Student: The target is a putative transcriptional regulator from Actinomycetes: MREEVLQAAGELLFTEGMGGFTIDKVAALSGASKMTIYKWWPSKGALALDGYFRKVEPDLNFPDSGEIERDLRAQMRAFLGVIRDTAAGAIIGELIGQAQVDPELKAAFLQRYSGPRRALAVAAIRRAQERGQLRANVDPEVMVDQLWGRLLPPATCA

The starting minibinder is: MSPQFREADAILRNLIRSFVDPGAAPFVLETVIEYFETVFGPFSPEEKRELREAAEEEAEEMRQ

This is the structural model for those sequences.
């Protein structure tokens, strides 16, 4: 049932946007009760986040060609392609906006979405340092923040 | 110069200096321009010239 709810949430988001996204509609589409949905997701925003992530995450892998410039550019272009899609870009923009005033949603965003993706980017930078492509004294966390900081919330809030 | 130009210039210089090989500078420049223009709209021709000059300055400084 959890997976059916996520599938319905993702489909509803990309069909109707955040404006058409309600727990009632997800319950109707998935066959789950609202009570059941709220057991797993404390808010509409939390469900929308996980439904969005399920739909877009496969397109955001970090390639490992052995040349860090090439891999960073490919990953950047893949991410920019997702945000250039009007629906995907609008949904994530609204979720980021809601996260600014909802600490629980912000924590979920960091733990489930931006944190794991940041860790993949940090790992790629560390491999490039091991290969001698990037300087060993560069902080991989700082480099990731410079590349991705405008498109993802920072790991810590200002 | 625009606020996004000043930020792009700072990011560009920091990224280039992170590489061992100064030959990475043109690639970093293209990546930064593509990123900022996608998010904020096109740089002017003068801004692009200034960003190219900034990348060349950083690469030259890295060459000793």
């Amino acid at each position: 049932m959890r997976e059916e709810v996520l599938q319905a949430a993702g489909e509803l988001l990309f069909t109707e946007g955040m404006g058409g996204f309600t727990i009632d509609k997800v319950a109707a589409l998935s066959g789950a009760s609202k009570m059941t949905i709220y057991k797993w997701w404390p808010s509409k925003g939390a469900l929308a986040l996980d439904g969005y992530f399920r739909k877009v995450e496969p397109d955001l892998n970090f390639p490992d060609s052995g040349e860090i410039e090439r891999d960073l550019r490919a990953q950047m272009r893949a991410f920019l392609g997702v945000i250039r899609d009007t629906a995907a870009g609008a949904i994530i923009g609204e979720l980021i906006g809601q996260a600014q005033v909802d600490p629980e949603l912000k924590a979920a965003f960091l733990q489930r979405y931006s944190g794991p993706r940041r860790a993949l980017a940090v790992a790629a930078i560390r491999r490039a340092q091991e290969r001698g492509q990037l300087r060993a004294n560069v902080d991989p966390e700082v480099m990731v923040d410079q590349l991705w900081g405008r498109l993802l919330p920072p790991a810590t809030c200002a | 110069m625009s606020p996004q130009f000043r930020e792009a210039d700072a990011i560009l210089r920091n990224l280039i200096r992170s590489f061992v090989d100064p030959g990475a500078a043109p690639f970093v420049l293209e990546t930064v321009i593509e990123y900022f223009e996608t998010v904020f709209g096109p740089f002017s021709p003068e801004e692009k010239r200034e960003l190219r000059e900034a990348a060349e300055e950083e690469a030259e400084e890295m060459r000793q």

How does it sit?

Tutor: Structures and outcomes here are all computed predictions, not measurements. The binder's first helix lays L15 against target M143 and L147. Binder S18 and V20 pair their backbones with target R135 and Q133. The second helix lies along the target helix bearing R73, M76, R77, L80 and R84. We compare each mutant with the best design so far, the reference.

Student: Binder T31 grazes target R73. Does T31E strengthen, weaken or preserve binding?

Tutor: Weakens it greatly, by this estimate. No reliable pose emerges. Perhaps a longer, charged side chain fits poorly here, despite the nearby arginine.

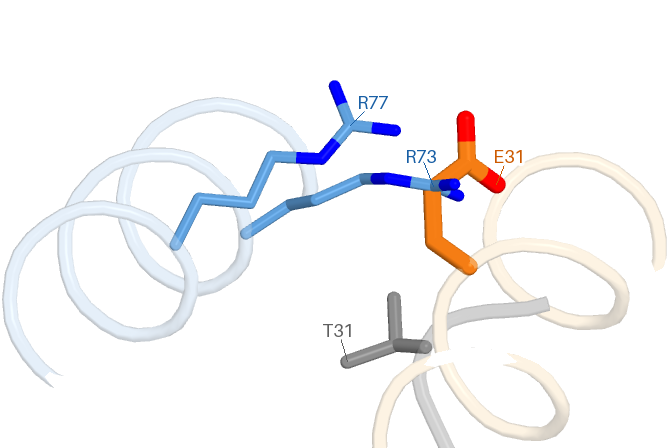
T31E overlaid on the reference near target R73 and R77, with the old side chain gray, the new orange and target residues blue. Only one of the repeated predictions is pictured each time, with dashes for its possible hydrogen bonds; the text goes by what most predictions agree on, which may be fewer bonds.

Student: Binder F36, in helix 2, has no steady target contact. Would F36V strengthen the grip?

Tutor: No, the predicted grip is far weaker, and the placement uncertain. Contacts don't explain this; the ring may support the binder's own fold.

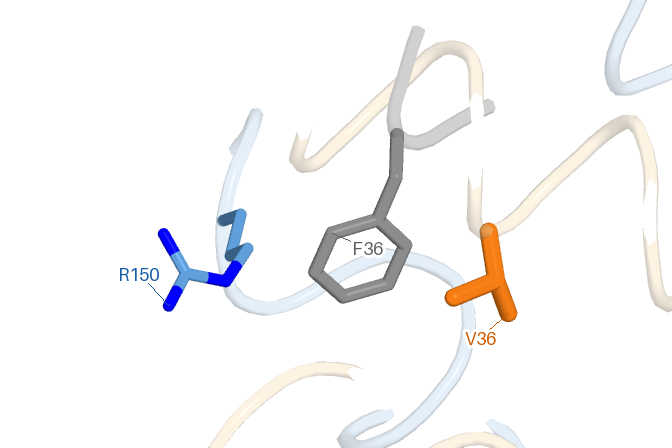
F36V overlaid on the reference near target R150.

Student: Binder F40 rests on target R150. Does F40V retain less affinity than the reference?

Tutor: No, it is predicted to hold more, and becomes the reference. Valine still meets R150, while binder E34 gains contact with target L80. The smaller side chain may let helix 2 settle better.

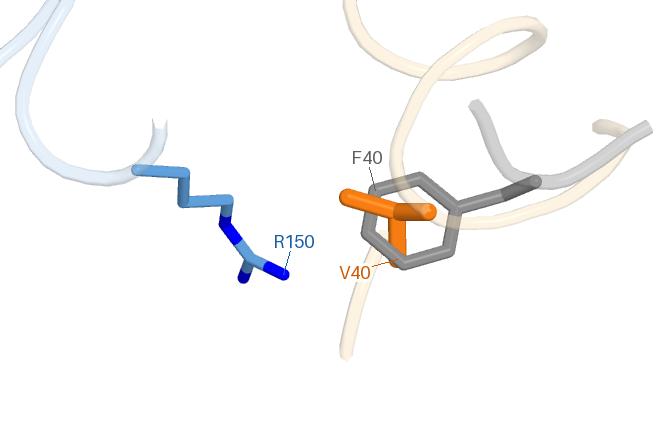
F40V beside target R150.

Student: Binder Y35 lies against target M76 and L151. Is Y35K likely to make the binder stickier?

Tutor: No, it is predicted to be much less sticky. There is no dependable pose, possibly because nothing in this mutant makes up for the ring's lost packing.

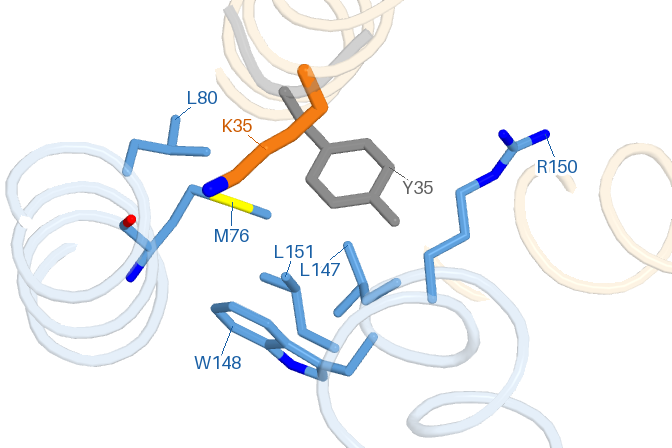
Y35K overlaid on the reference near target M76, R150 and L151.

Student: Does Y35D, replacing that same ring, bind more tightly or more loosely?

Tutor: Far more loosely, the prediction says, with no settled placement. Aspartate is probably too short and polar to cover those hydrophobic residues.

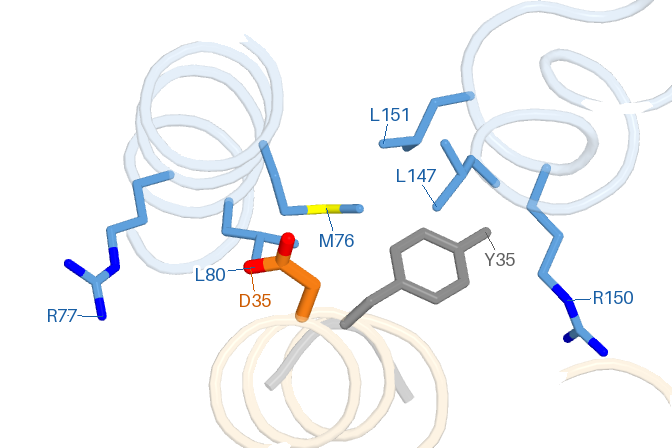
Y35D overlaid on the reference near target M76, L147 and L151.

Student: Binder S18 pairs with target R135 and touches target V138. What does S18V do to affinity?

Tutor: Lowers it, as modelled. Valine keeps both contacts and adds target M143, but binder L15 loses M143. The branched side chain may crowd its neighbor.

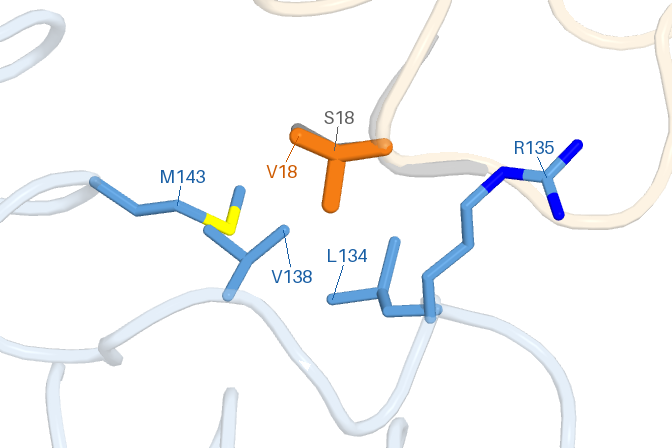
S18V among target R135, V138 and M143.

Student: Binder F19, in a loop, touches target E69 and L134 and hydrogen-bonds through its backbone to target R135. What is your estimate for F19D?

Tutor: Predicted binding weakens sharply, and no trustworthy pose remains. Aspartate removes a large hydrophobic surface and may also repel E69.

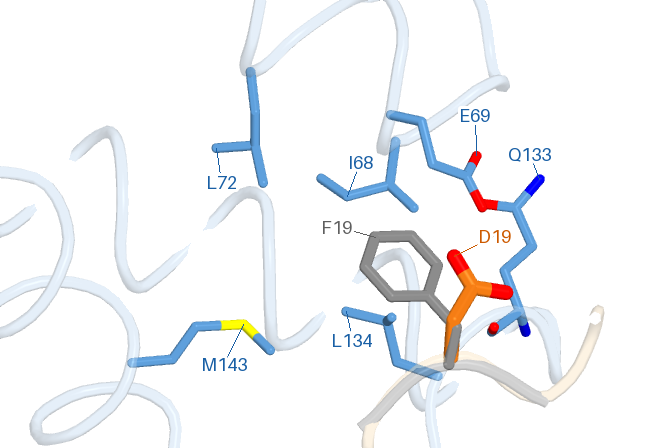
F19D near target E69, L134 and M143.

Student: Binder R17 makes a backbone hydrogen bond to target R135. Would R17G tighten the grip?

Tutor: No, predicted binding stays roughly where it was, so the reference keeps R17. Glycine only brushes R135, while binder F19 picks up target M143. The arginine side chain seems to contribute little.

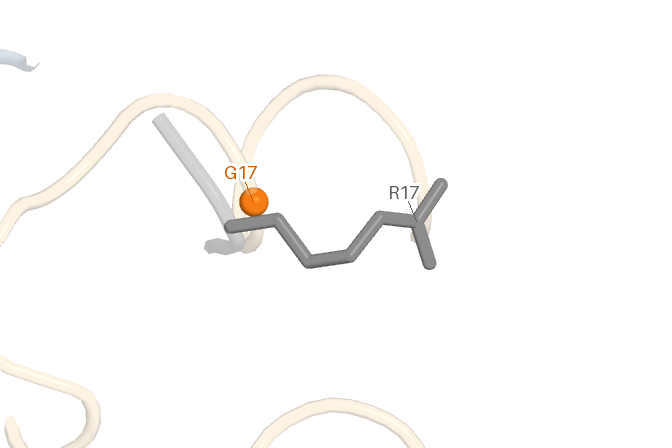
R17G in close-up.

Student: In the current reference, binder T31 sits against target M76. Does T31E retain less affinity here?

Tutor: Yes, far less by prediction, again without a reliable pose. Putting a carboxylate against methionine is plausibly costly.

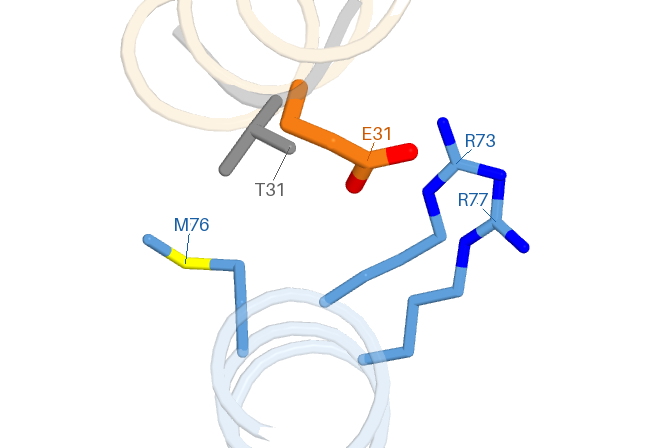
T31E overlaid on the reference near target R73, M76 and R77.

Student: Binder E34 forms salt bridges with target R77 and R84 and touches target L80. Is E34D likely to be stickier?

Tutor: Yes, it is predicted to be stickier, and becomes the reference. Aspartate keeps L80 and R84 but gives up R77. Binder L15 gains target Q146, and binder F19 trades target E69 for M143. The shorter acid may let the whole binder seat better.

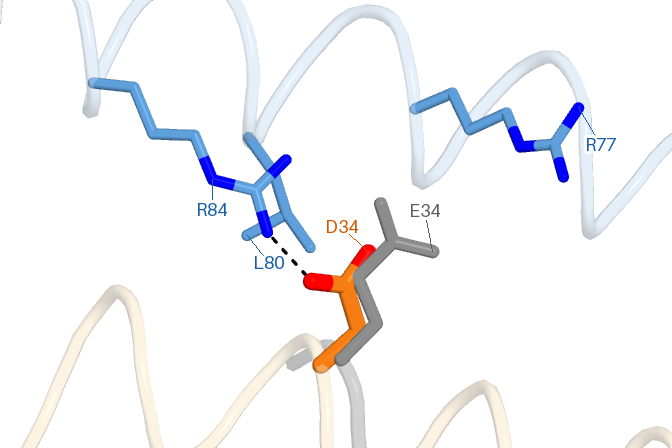
E34D beside target R77, L80 and R84.

Student: Binder F19 now touches target L134 and M143, and binder Y35 touches target M76 and R150. Does F19M with Y35F bind more tightly or more loosely?

Tutor: Much more loosely, as computed, with the pose unresolved. Losing the ring at 19 or the hydroxyl at 35 could be responsible; this mutant cannot separate them.

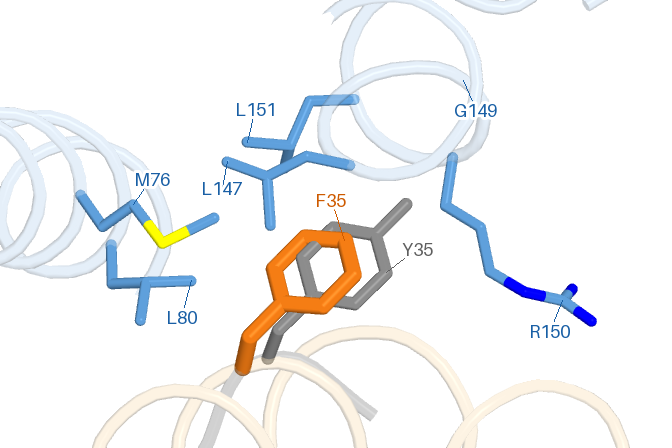
Y35F near target M76, R150 and L151.

Student: What do F19L and D34I together do to affinity? They replace that same phenylalanine and the acid contacting target L80 and R84.

Tutor: They lower predicted affinity greatly, leaving no clear placement. Isoleucine cannot form the salt bridge and leucine reshapes the loop's packing, so either might matter.

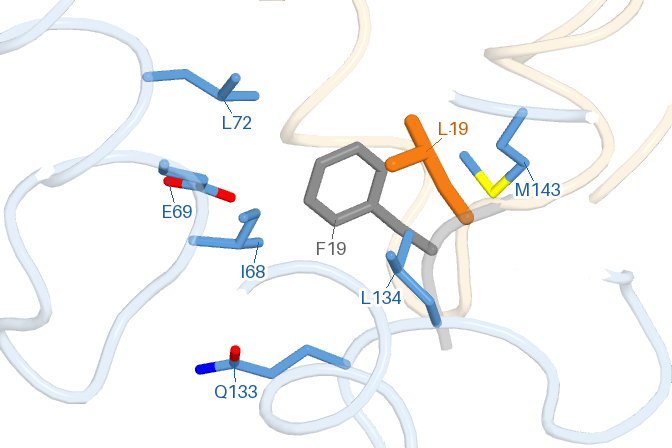
F19L near target L72, L134 and M143.

Student: With D34 in place, binder Y35 rests on target M76 and R150. Does Y35K strengthen, weaken or preserve binding now?

Tutor: Weakens it greatly, by this estimate. Lysine hydrogen-bonds to the backbone of target Q146 and touches target R150 and L151, while binder V40 loses R150. Those new contacts apparently don't repay the lost packing.

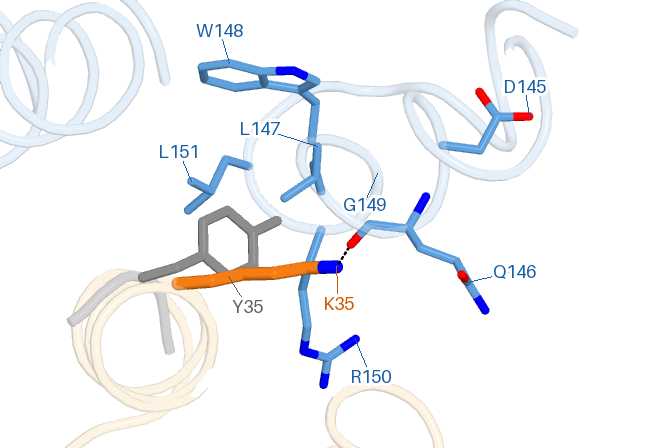
Y35K among target Q146, R150 and L151.

Student: Would F19L alone, replacing the ring against target L134 and M143, strengthen the grip?

Tutor: No, the modelled grip is far weaker, with no dependable pose. So this mutation is damaging even without D34I. Hydrophobicity alone seems insufficient; the ring's size or flatness probably matters.

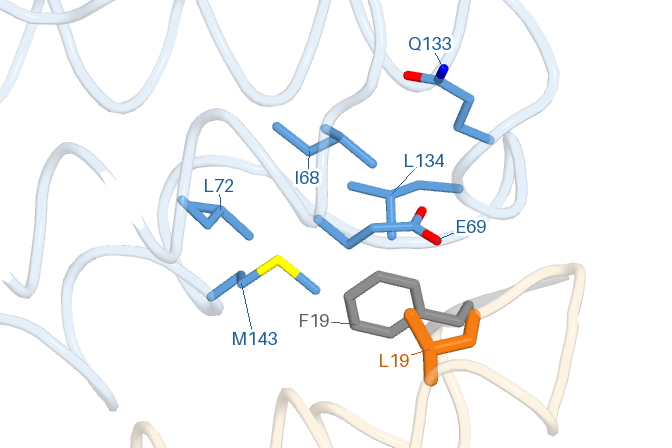
F19L beside target Q133, L134 and M143.

Student: Binder E7 forms a salt bridge with target R150, and binder F19 still meets target L134 and M143. Does E7W with F19Y retain less affinity?

Tutor: Yes, it is expected to retain much less, and its placement is uncertain. The lost charge, the tryptophan's bulk or the added hydroxyl could each be the cause.

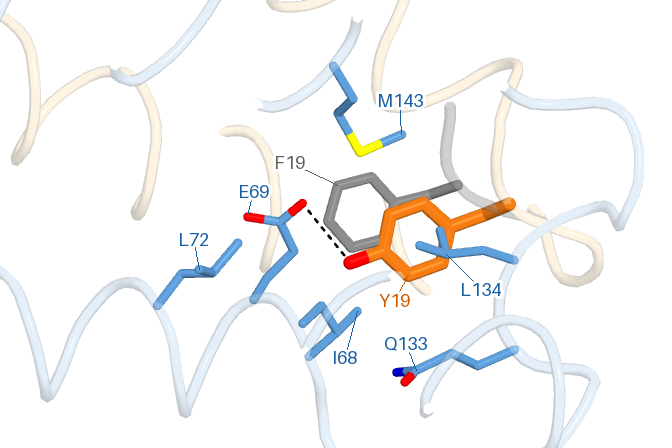
F19Y near target E69, L134 and M143.

Student: Binder Y35 touches target M76 and R150, while binder E50, in helix 3, has no steady target contact. Is Y35K with E50L likely to be stickier?

Tutor: Yes, stickier by prediction, and both mutations enter the reference. Lysine hydrogen-bonds to the backbone of target Q146, L147 and G149 and leans on target L151, plausibly capping the end of a target helix with its positive charge. Y35K alone fares far worse against the same reference, so E50L makes the difference in this pairing. Yet L50 has no steady target contact either. It may act through the binder's fold, and its effect alone is unknown.

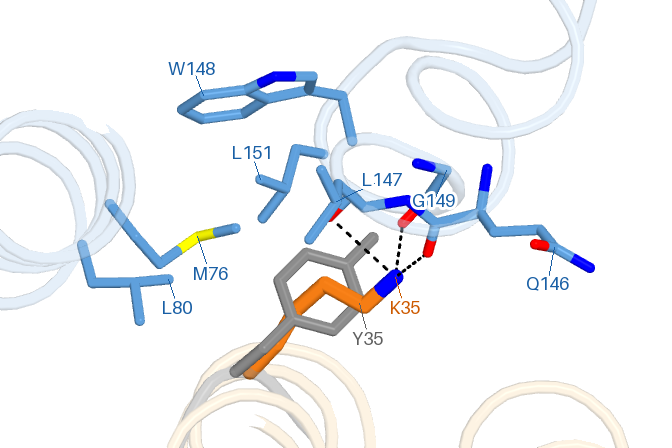
Y35K among target Q146, L147, G149 and L151.

Student: Binder S18 pairs with target R135 and touches target V138 and M143; binder F27 lies on target E69, L72 and R73. Does S18F with F27Y bind more tightly or more loosely?

Tutor: Far more loosely, as predicted, with no convincing pose. Crowding at 18 would agree with S18V, but the hydroxyl at 27 may also contribute.

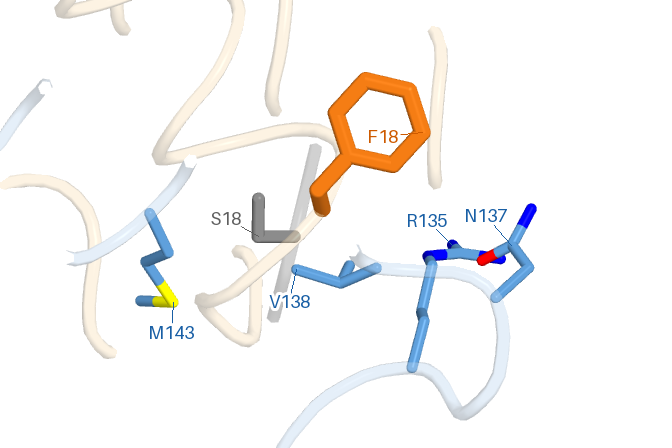
S18F overlaid on the reference near target R135, V138 and M143.

Student: Which design comes out best overall?

Tutor: The one carrying F40V, E34D, Y35K and E50L. It ranks far above the start, and its interface is confidently predicted: MSPQFREADAILRNLIRSFVDPGAAPFVLETVIDKFETVVGPFSPEEKRLLREAAEEEAEEMRQ

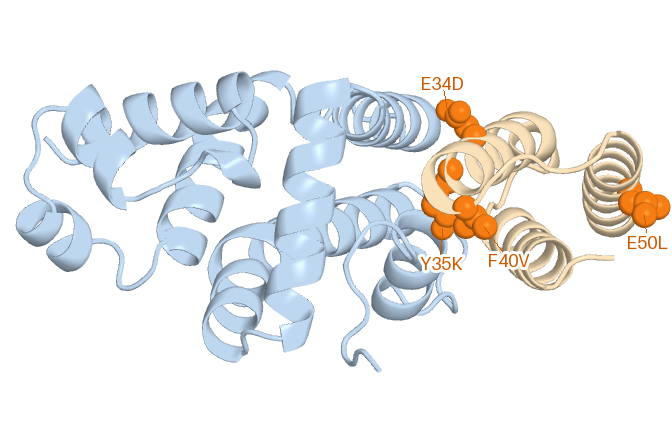
The final complex, with the target pale blue, the binder pale orange and side chains that differ from the start as orange spheres.

Student: What does this target want from a binder?

Tutor: The predictions favor hydrophobic packing bordered by polar contacts. Binder L15 and F19 cover target M143, and binder F27 lies against target L72. Phenylalanine is preferred at 19, where both leucine and aspartate fare badly. On either side, binder S18 and V20 pair with the target's loop backbone, and small serine suits 18 better than valine.

Acids at binder 7, 30 and 34 meet the target's arginines, with aspartate favored over glutamate at 34. Valine is favored over phenylalanine at 40. Position 35 takes either tyrosine for packing or, when accompanied by L50, lysine reaching the target's backbone.

The predictions argue against glutamate at 31, aspartate at 35 and lysine at 35 on its own. They also disfavor shrinking binder F36 to valine, a reminder that a residue can matter without steadily touching the target.